User: The target is the RNA polymerase factor sigma-70 from Clostridium, or possibly one domain of it, and the binder is an 88-residue minibinder.

Target: MDFNYVEELVYKCRSGDKLSKEKLAQEFRPLIINISKRTFIDGYEIHDLHNECYKSLFKCLELYNLDKHRFVAYATNAIKNNMNDLIKGTY

Starting binder: MLDDFEPQTEEDYAALVAKYPEVKKLSRDEVNALLKLLLDPDAGDIDAKFAEVDRVAEENGISVDALNEAMDDATWHLMTRPGAKENQ

Folding the sequences together gives this model.
Amino acid sequence: MDFNYVEELVYKCRSGDKLSKEKLAQEFRPLIINISKRTFIDGYEIHDLHNECYKSLFKCLELYNLDKHRFVAYATNAIKNNMNDLIKGTY
Amino acid sequence: MLDDFEPQTEEDYAALVAKYPEVKKLSRDEVNALLKLLLDPDAGDIDAKFAEVDRVAEENGISVDALNEAMDDATWHLMTRPGAKENQ
């Protein structure tokens, strides 16, 4: 992954660029697949887990402090927290 | 569990240092402690985690930007590598 490119994509997404949003989702696909494979939520299929991860990723675009070199750590933390909350909520 | 931590190997740490030379100011164990903090969903809020990374950078004379970029690279590597728990 090119981490400066990711920061650029996030900046462009904040400016409303839909193409940059699709490119950002493509860059994070390997991480989202791996998290989804490690997650079990009763009643969720793998596609549902992917969708929850992408929702969390896109929410990060609204909250992230630009001019930091930490979007990967920020988004990873947010996705893991959301998936953990869903696991706890299904018991 | 999503909260299981798989630390960097010696090979992972060596590759990180090769790409980010200032990281050699921290041991592999110190780097893994920061990664565990960043990846632990129960370890407090993200602002507190980032403040700790910045404090460690300053304490050890590492550029804050350089350490943060190295932590993103290391996070990405750990989260995208094949794991023993990937049986589906």

What is the site like?

Model: It is mostly helical. The target offers a hydrophobic patch around Phe3, Leu31 and Val72, a loop carrying His69 and Arg70, and a polar stretch from Asn77 to Lys88. All structures and outcomes here are computed by a prediction model, with no binding measured.

User: How does D72V rank against the starting binder, our working design?

Model: Below it in predicted binding. The binder's Asp72, in helix 5, rests against target Phe3, Arg70 and Val72 and hydrogen-bonds to the backbone of Val72 and Ala73. Valine cannot make those bonds, and it also loses Arg70.

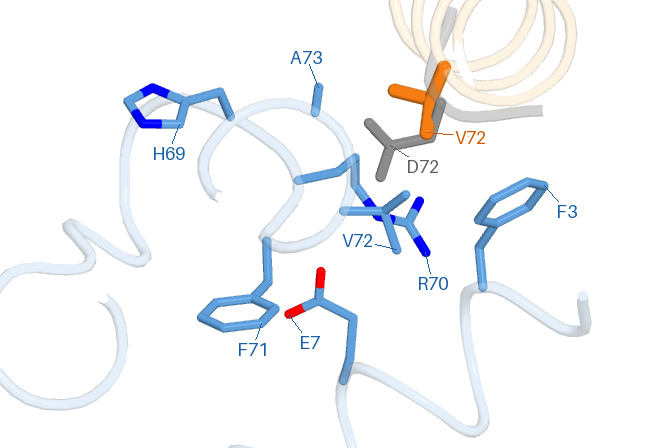
D72V near target Phe3, Val72 and Ala73, with the old side chain gray, the new one orange and target residues blue. Throughout, dashed lines are the polar contacts of just the one model drawn; the text follows the consensus of the predictions, so the two can differ.

User: Does D72K enhance affinity?

Model: No, predicted affinity is greatly diminished. Lysine relieves the like-charge pairing with target Glu7 but keeps only the Phe3 contact. The target's backbone NH groups at this helix start probably favor a negative partner.

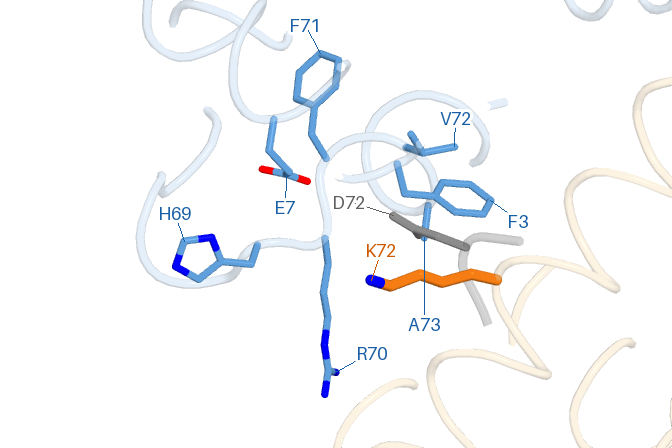
D72K with target Phe3, Glu7 and Arg70.

User: If I introduce F50N, does binding go down?

Model: Yes, it is predicted to drop. The binder's Phe50, in helix 4, lies against target Arg70, Ala73 and Tyr74. The small, polar asparagine makes no lasting contact, which likely leaves that surface uncovered.

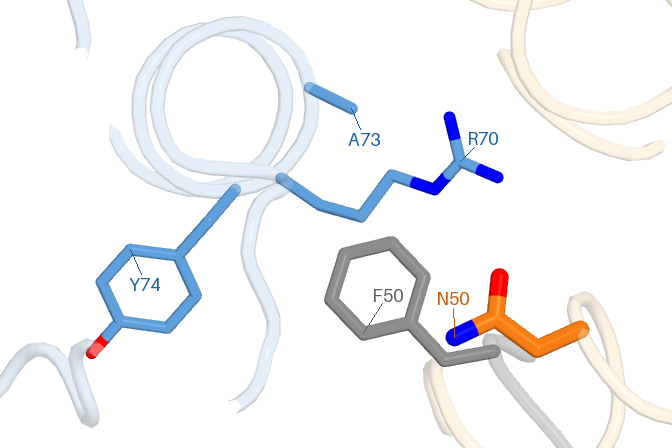
F50N with target Arg70, Ala73 and Tyr74.

User: Which way does binding move with E69G?

Model: It stays about flat in the model. The binder's Glu69, in helix 5, only grazes target Asn4, and glycine only grazes His69, so there seems little to lose.

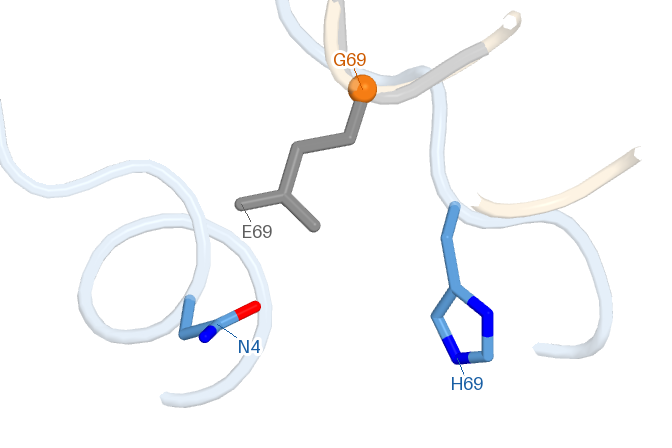
E69G with target Asn4 and His69.

User: Does M79N loosen the binder's hold?

Model: No, the predicted hold is about the same. The binder's Met79, in helix 5, touches target Leu31, Ile35, Thr76 and Lys80. Asparagine keeps Leu31 and the bond from its backbone to Asn34, and a new hydrogen bond to Lys80 may offset the lost packing.

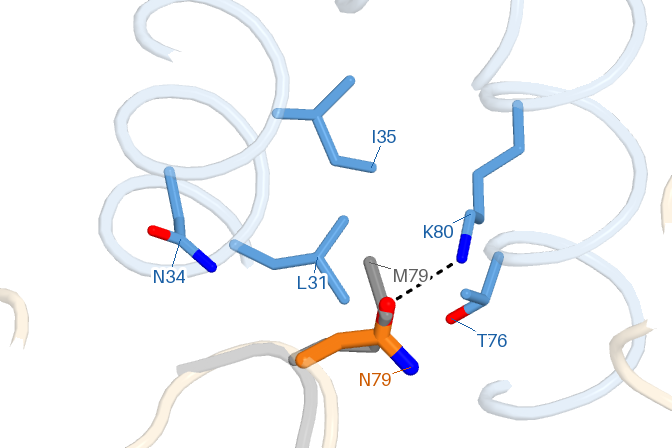
M79N with target Leu31, Ile35, Thr76 and Lys80.

User: Where does D72F rank against the working design?

Model: Far below it in predicted binding. The ring meets target Phe3 and Ala73 but cannot replace aspartate's hydrogen bonds. The binder's Trp76 also loses target Phe3 and Pro30, suggesting that the bulk disturbs nearby packing.

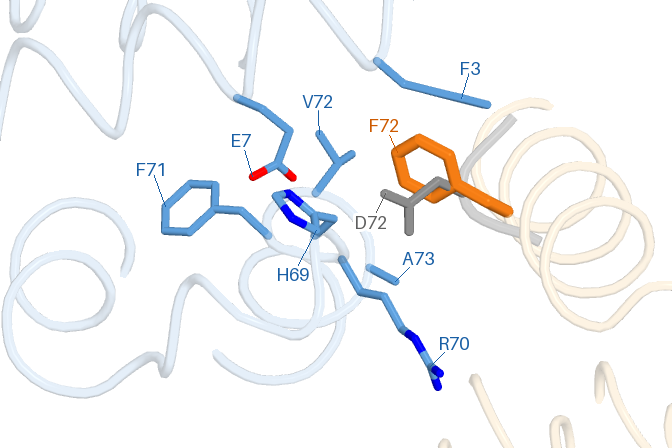
D72F with target Phe3, Val72 and Ala73.

User: Does F50E improve affinity?

Model: No, computed affinity is diminished. Glutamate touches target His69 in place of Arg70, Ala73 and Tyr74, and forms no salt bridge with Arg70. Charge appears a poor substitute for the ring's packing.

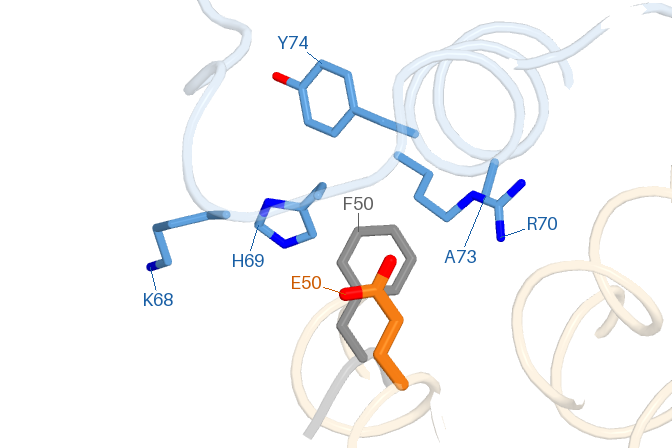
F50E with target His69, Arg70, Ala73 and Tyr74.

User: With D72Y, does binding go down?

Model: Yes, the model has it dropping. Tyrosine contacts target Phe3, Arg70 and Ala73, but its hydroxyl does not restore aspartate's bonds to the target backbone. As with phenylalanine, the binder's Trp76 loses target Phe3.

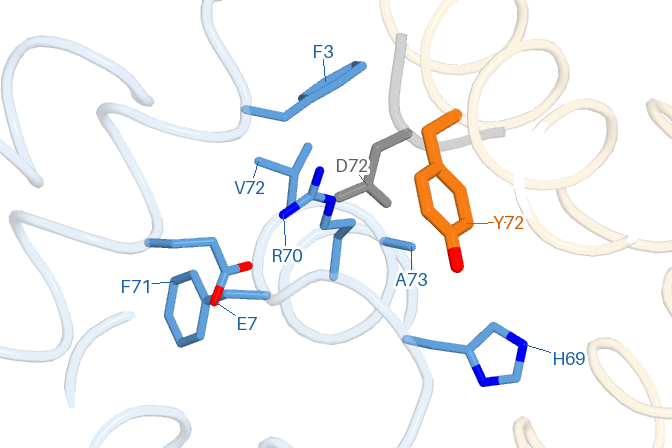
D72Y with target Phe3, Arg70 and Ala73.

User: Which direction does D54F take binding?

Model: Downward, by prediction. Neither the binder's Asp54, in helix 4, nor the phenylalanine keeps a stable target contact, so contacts don't explain this. Losing a negative charge near target Arg70 is one possibility.

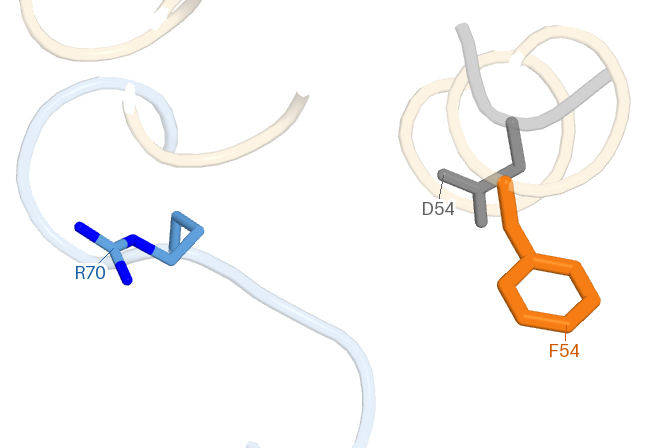
D54F with target Arg70.

User: Does F50Y weaken the hold?

Model: Yes, the predicted hold is much weaker. Tyrosine hydrogen-bonds to the backbone of target Arg70 and Tyr74 and touches His69, but gives up phenylalanine's packing on Ala73 and Tyr74. The binder's Ile46 also loses target Asn77. Accommodating the hydroxyl may cost more than its bonds return.

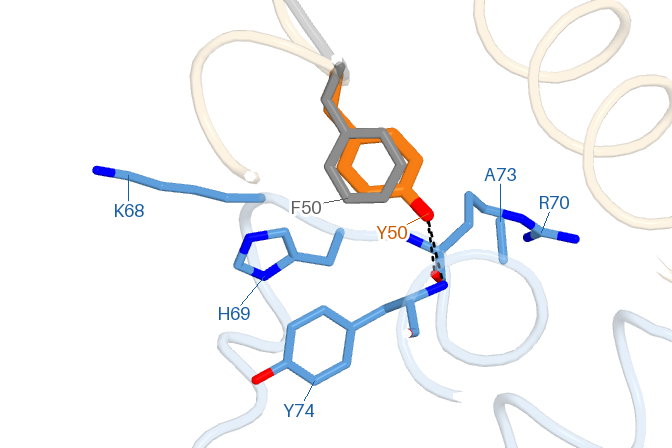
F50Y with target His69, Arg70, Ala73 and Tyr74.

User: How does D65S compare with the working design?

Model: Roughly level in predicted binding. Neither the binder's Asp65, in helix 5, nor serine engages the target consistently here, which fits the lack of change.

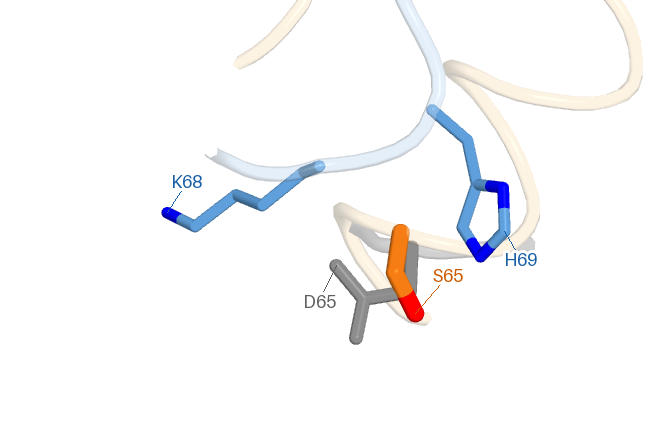
D65S with target Lys68 and His69.

User: Is affinity enhanced by D72Q?

Model: No, it is predicted to diminish. Glutamine keeps the hydrogen bonds to the backbone of target Val72 and Ala73, so those alone are not enough. It is longer and neutral, and the binder's Trp76 again loses target Phe3. Aspartate's short reach and charge probably both matter.

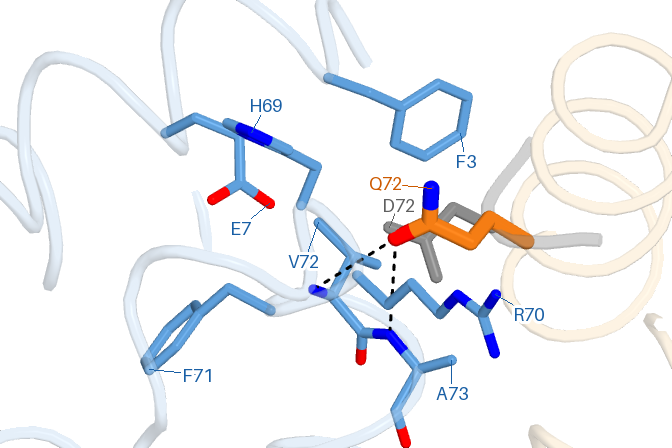
D72Q with target Phe3, Arg70, Val72 and Ala73.

User: If I make T75S, does binding fall?

Model: Yes, modelled binding falls. The binder's Thr75, in helix 5, leans on target Thr76. Serine, a methyl group smaller, loses that contact, as does the binder's Met79. Nonpolar bulk seems useful here.

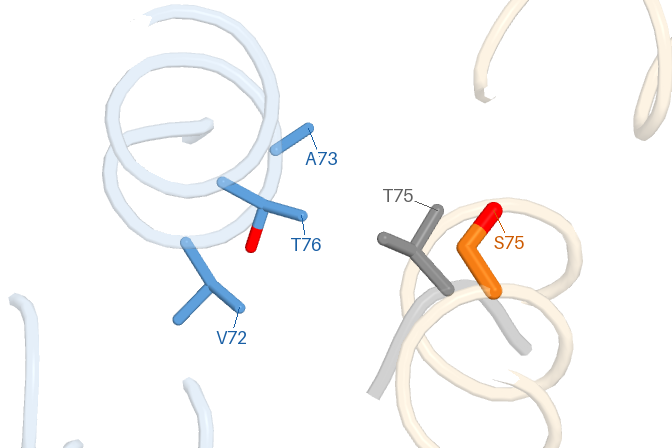
T75S with target Val72, Ala73 and Thr76.

User: Where does binding move with T80L?

Model: Essentially nowhere, in the prediction. Like the binder's Thr80 in helix 5, leucine touches target Pro30 and Leu31. It adds Asn34 while the binder's Trp76 loses Pro30, perhaps an even trade.

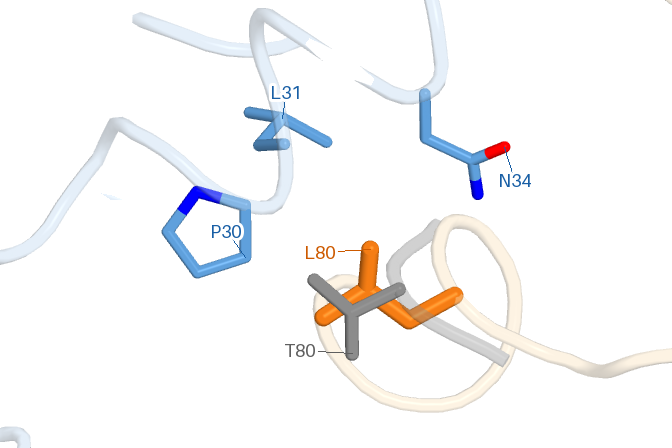
T80L with target Pro30, Leu31 and Asn34.

User: Does N68E reduce the hold on the target?

Model: Yes, the computed hold is reduced. The binder's Asn68, in helix 5, sits against target Arg70. Glutamate keeps that contact and adds hydrogen bonds to His69 and the Arg70 backbone, so the contacts don't account for the loss.

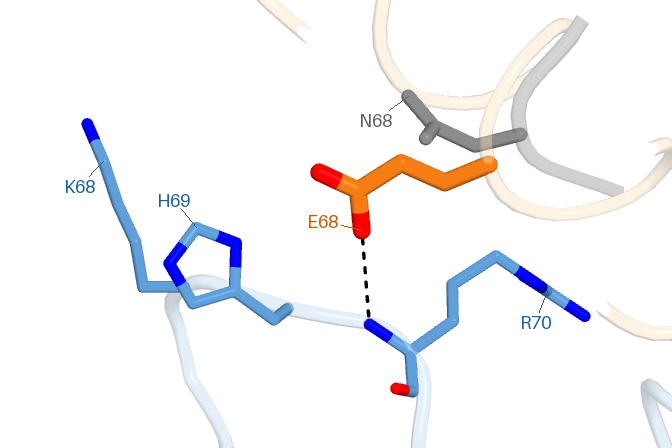
N68E with target His69 and Arg70.

User: How should W76Y be ranked?

Model: About level with the working design in predicted binding. The binder's Trp76, in helix 5, covers target Met1, Phe3, Phe28, Pro30, Leu31 and Val72. The smaller tyrosine gives up Phe28 and Pro30, but a hydrogen bond to the Glu27 backbone may compensate.

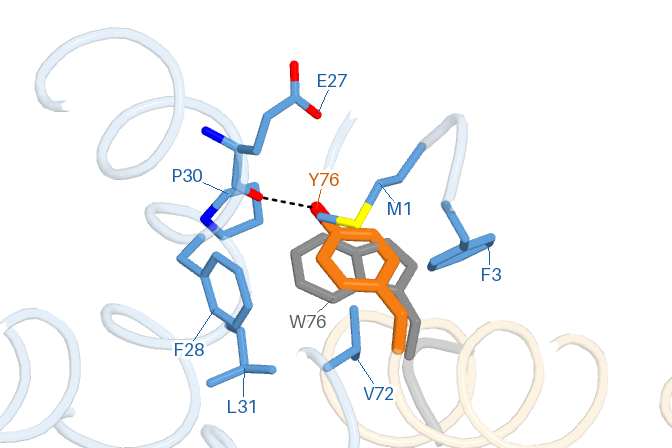
W76Y with target Phe3, Glu27, Phe28, Pro30 and Leu31.

User: Does T75I enhance affinity?

Model: Yes, predicted affinity is enhanced. Threonine reaches only target Thr76, whereas isoleucine also meets Val72 and Ala73. Together with the serine result, this suggests a nonpolar space that rewards filling. T75I joins the working design.

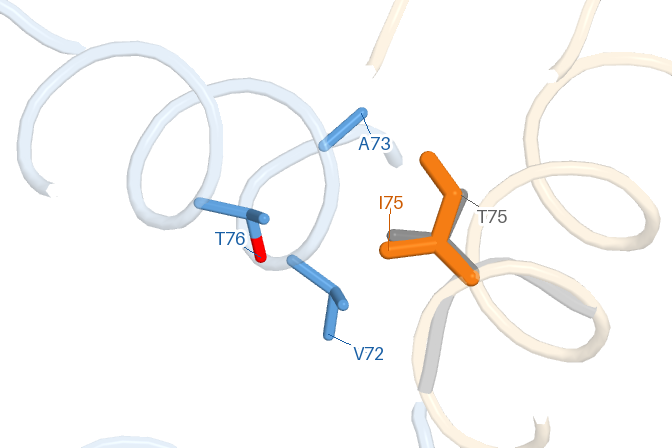
T75I with target Val72, Ala73 and Thr76.

User: If I add E69R to that, does binding go down?

Model: No, it is predicted to go up. Glutamate merely brushes target Phe3, Asn4 and His69. Arginine hydrogen-bonds to Asn4 and His69 and lies against the histidine, while the binder's Asp65 gains a bond to His69. Since removing glutamate with glycine changed little, the gain likely comes from what arginine adds. E69R is carried forward.

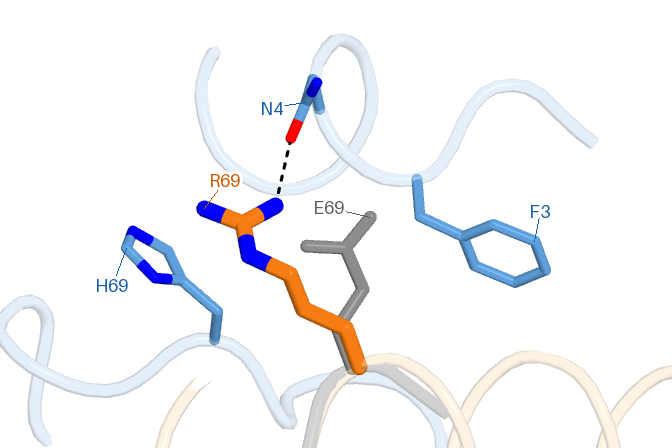
E69R with target Phe3, Asn4 and His69.

User: Which way does binding move with M1N?

Model: Upward in the model, compared with the T75I/E69R working design. The binder's Met1, in the opening loop, rests on target Arg38, which asparagine hardly reaches. The contacts leave this gain unexplained. M1N is kept.

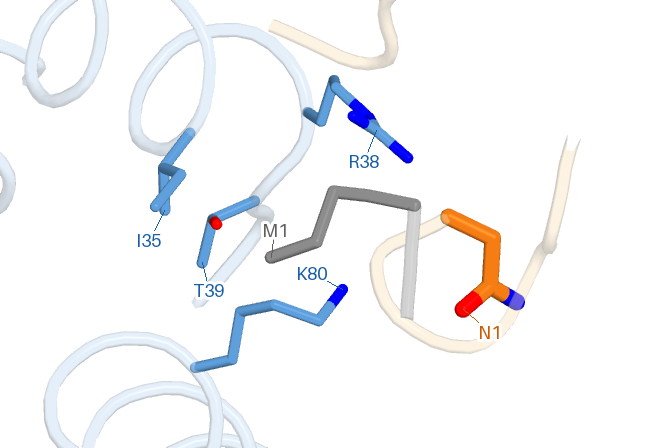
M1N with target Ile35, Arg38, Thr39 and Lys80.

User: Which design is best overall?

Model: M1N/E69R/T75I, whose predicted binding is far better than the starting binder's, with a confidently modelled interface.

Final binder: NLDDFEPQTEEDYAALVAKYPEVKKLSRDEVNALLKLLLDPDAGDIDAKFAEVDRVAEENGISVDALNRAMDDAIWHLMTRPGAKENQ

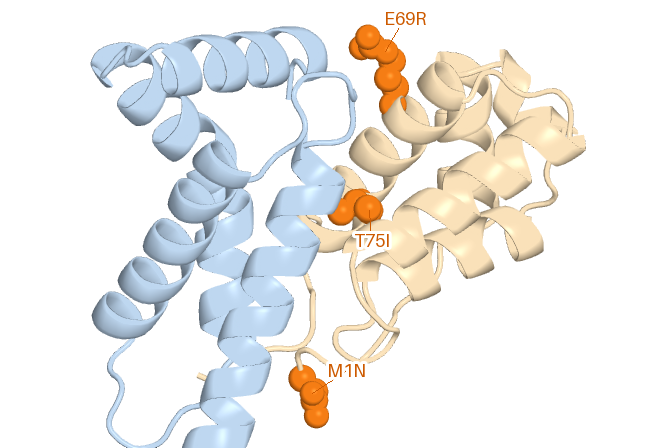
The final complex, with the target pale blue, the binder pale orange and side chains that differ from the start as orange spheres.

User: What does this target want from a binder?

Model: The predictions favor a short, negative side chain at binder position 72, facing the target backbone at Val72 and Ala73, and phenylalanine at 50 against target Arg70, Ala73 and Tyr74. They also favor isoleucine at binder position 75 to cover target Val72, Ala73 and Thr76, arginine at 69 to reach target Asn4 and His69, and asparagine over methionine at 1.

On the hydrophobic patch, the binder's position 76 accepts tryptophan or tyrosine, while 79 and 80 tolerate both the polar and nonpolar residues tried. The final model also has the binder's Leu2, Leu39, Pro41 and Ile46 against the target and a salt bridge from its Asp42 to target Lys88, though no variant tests these.

The predictions argue against replacing the binder's Asp72, adding polarity at 50 or shrinking 75. They also favor keeping its Asp54 and Asn68, both of which engage target Arg70 in the final model. Extra hydrogen bonds alone are no guide, since F50Y and N68E both add them and are predicted to bind less well.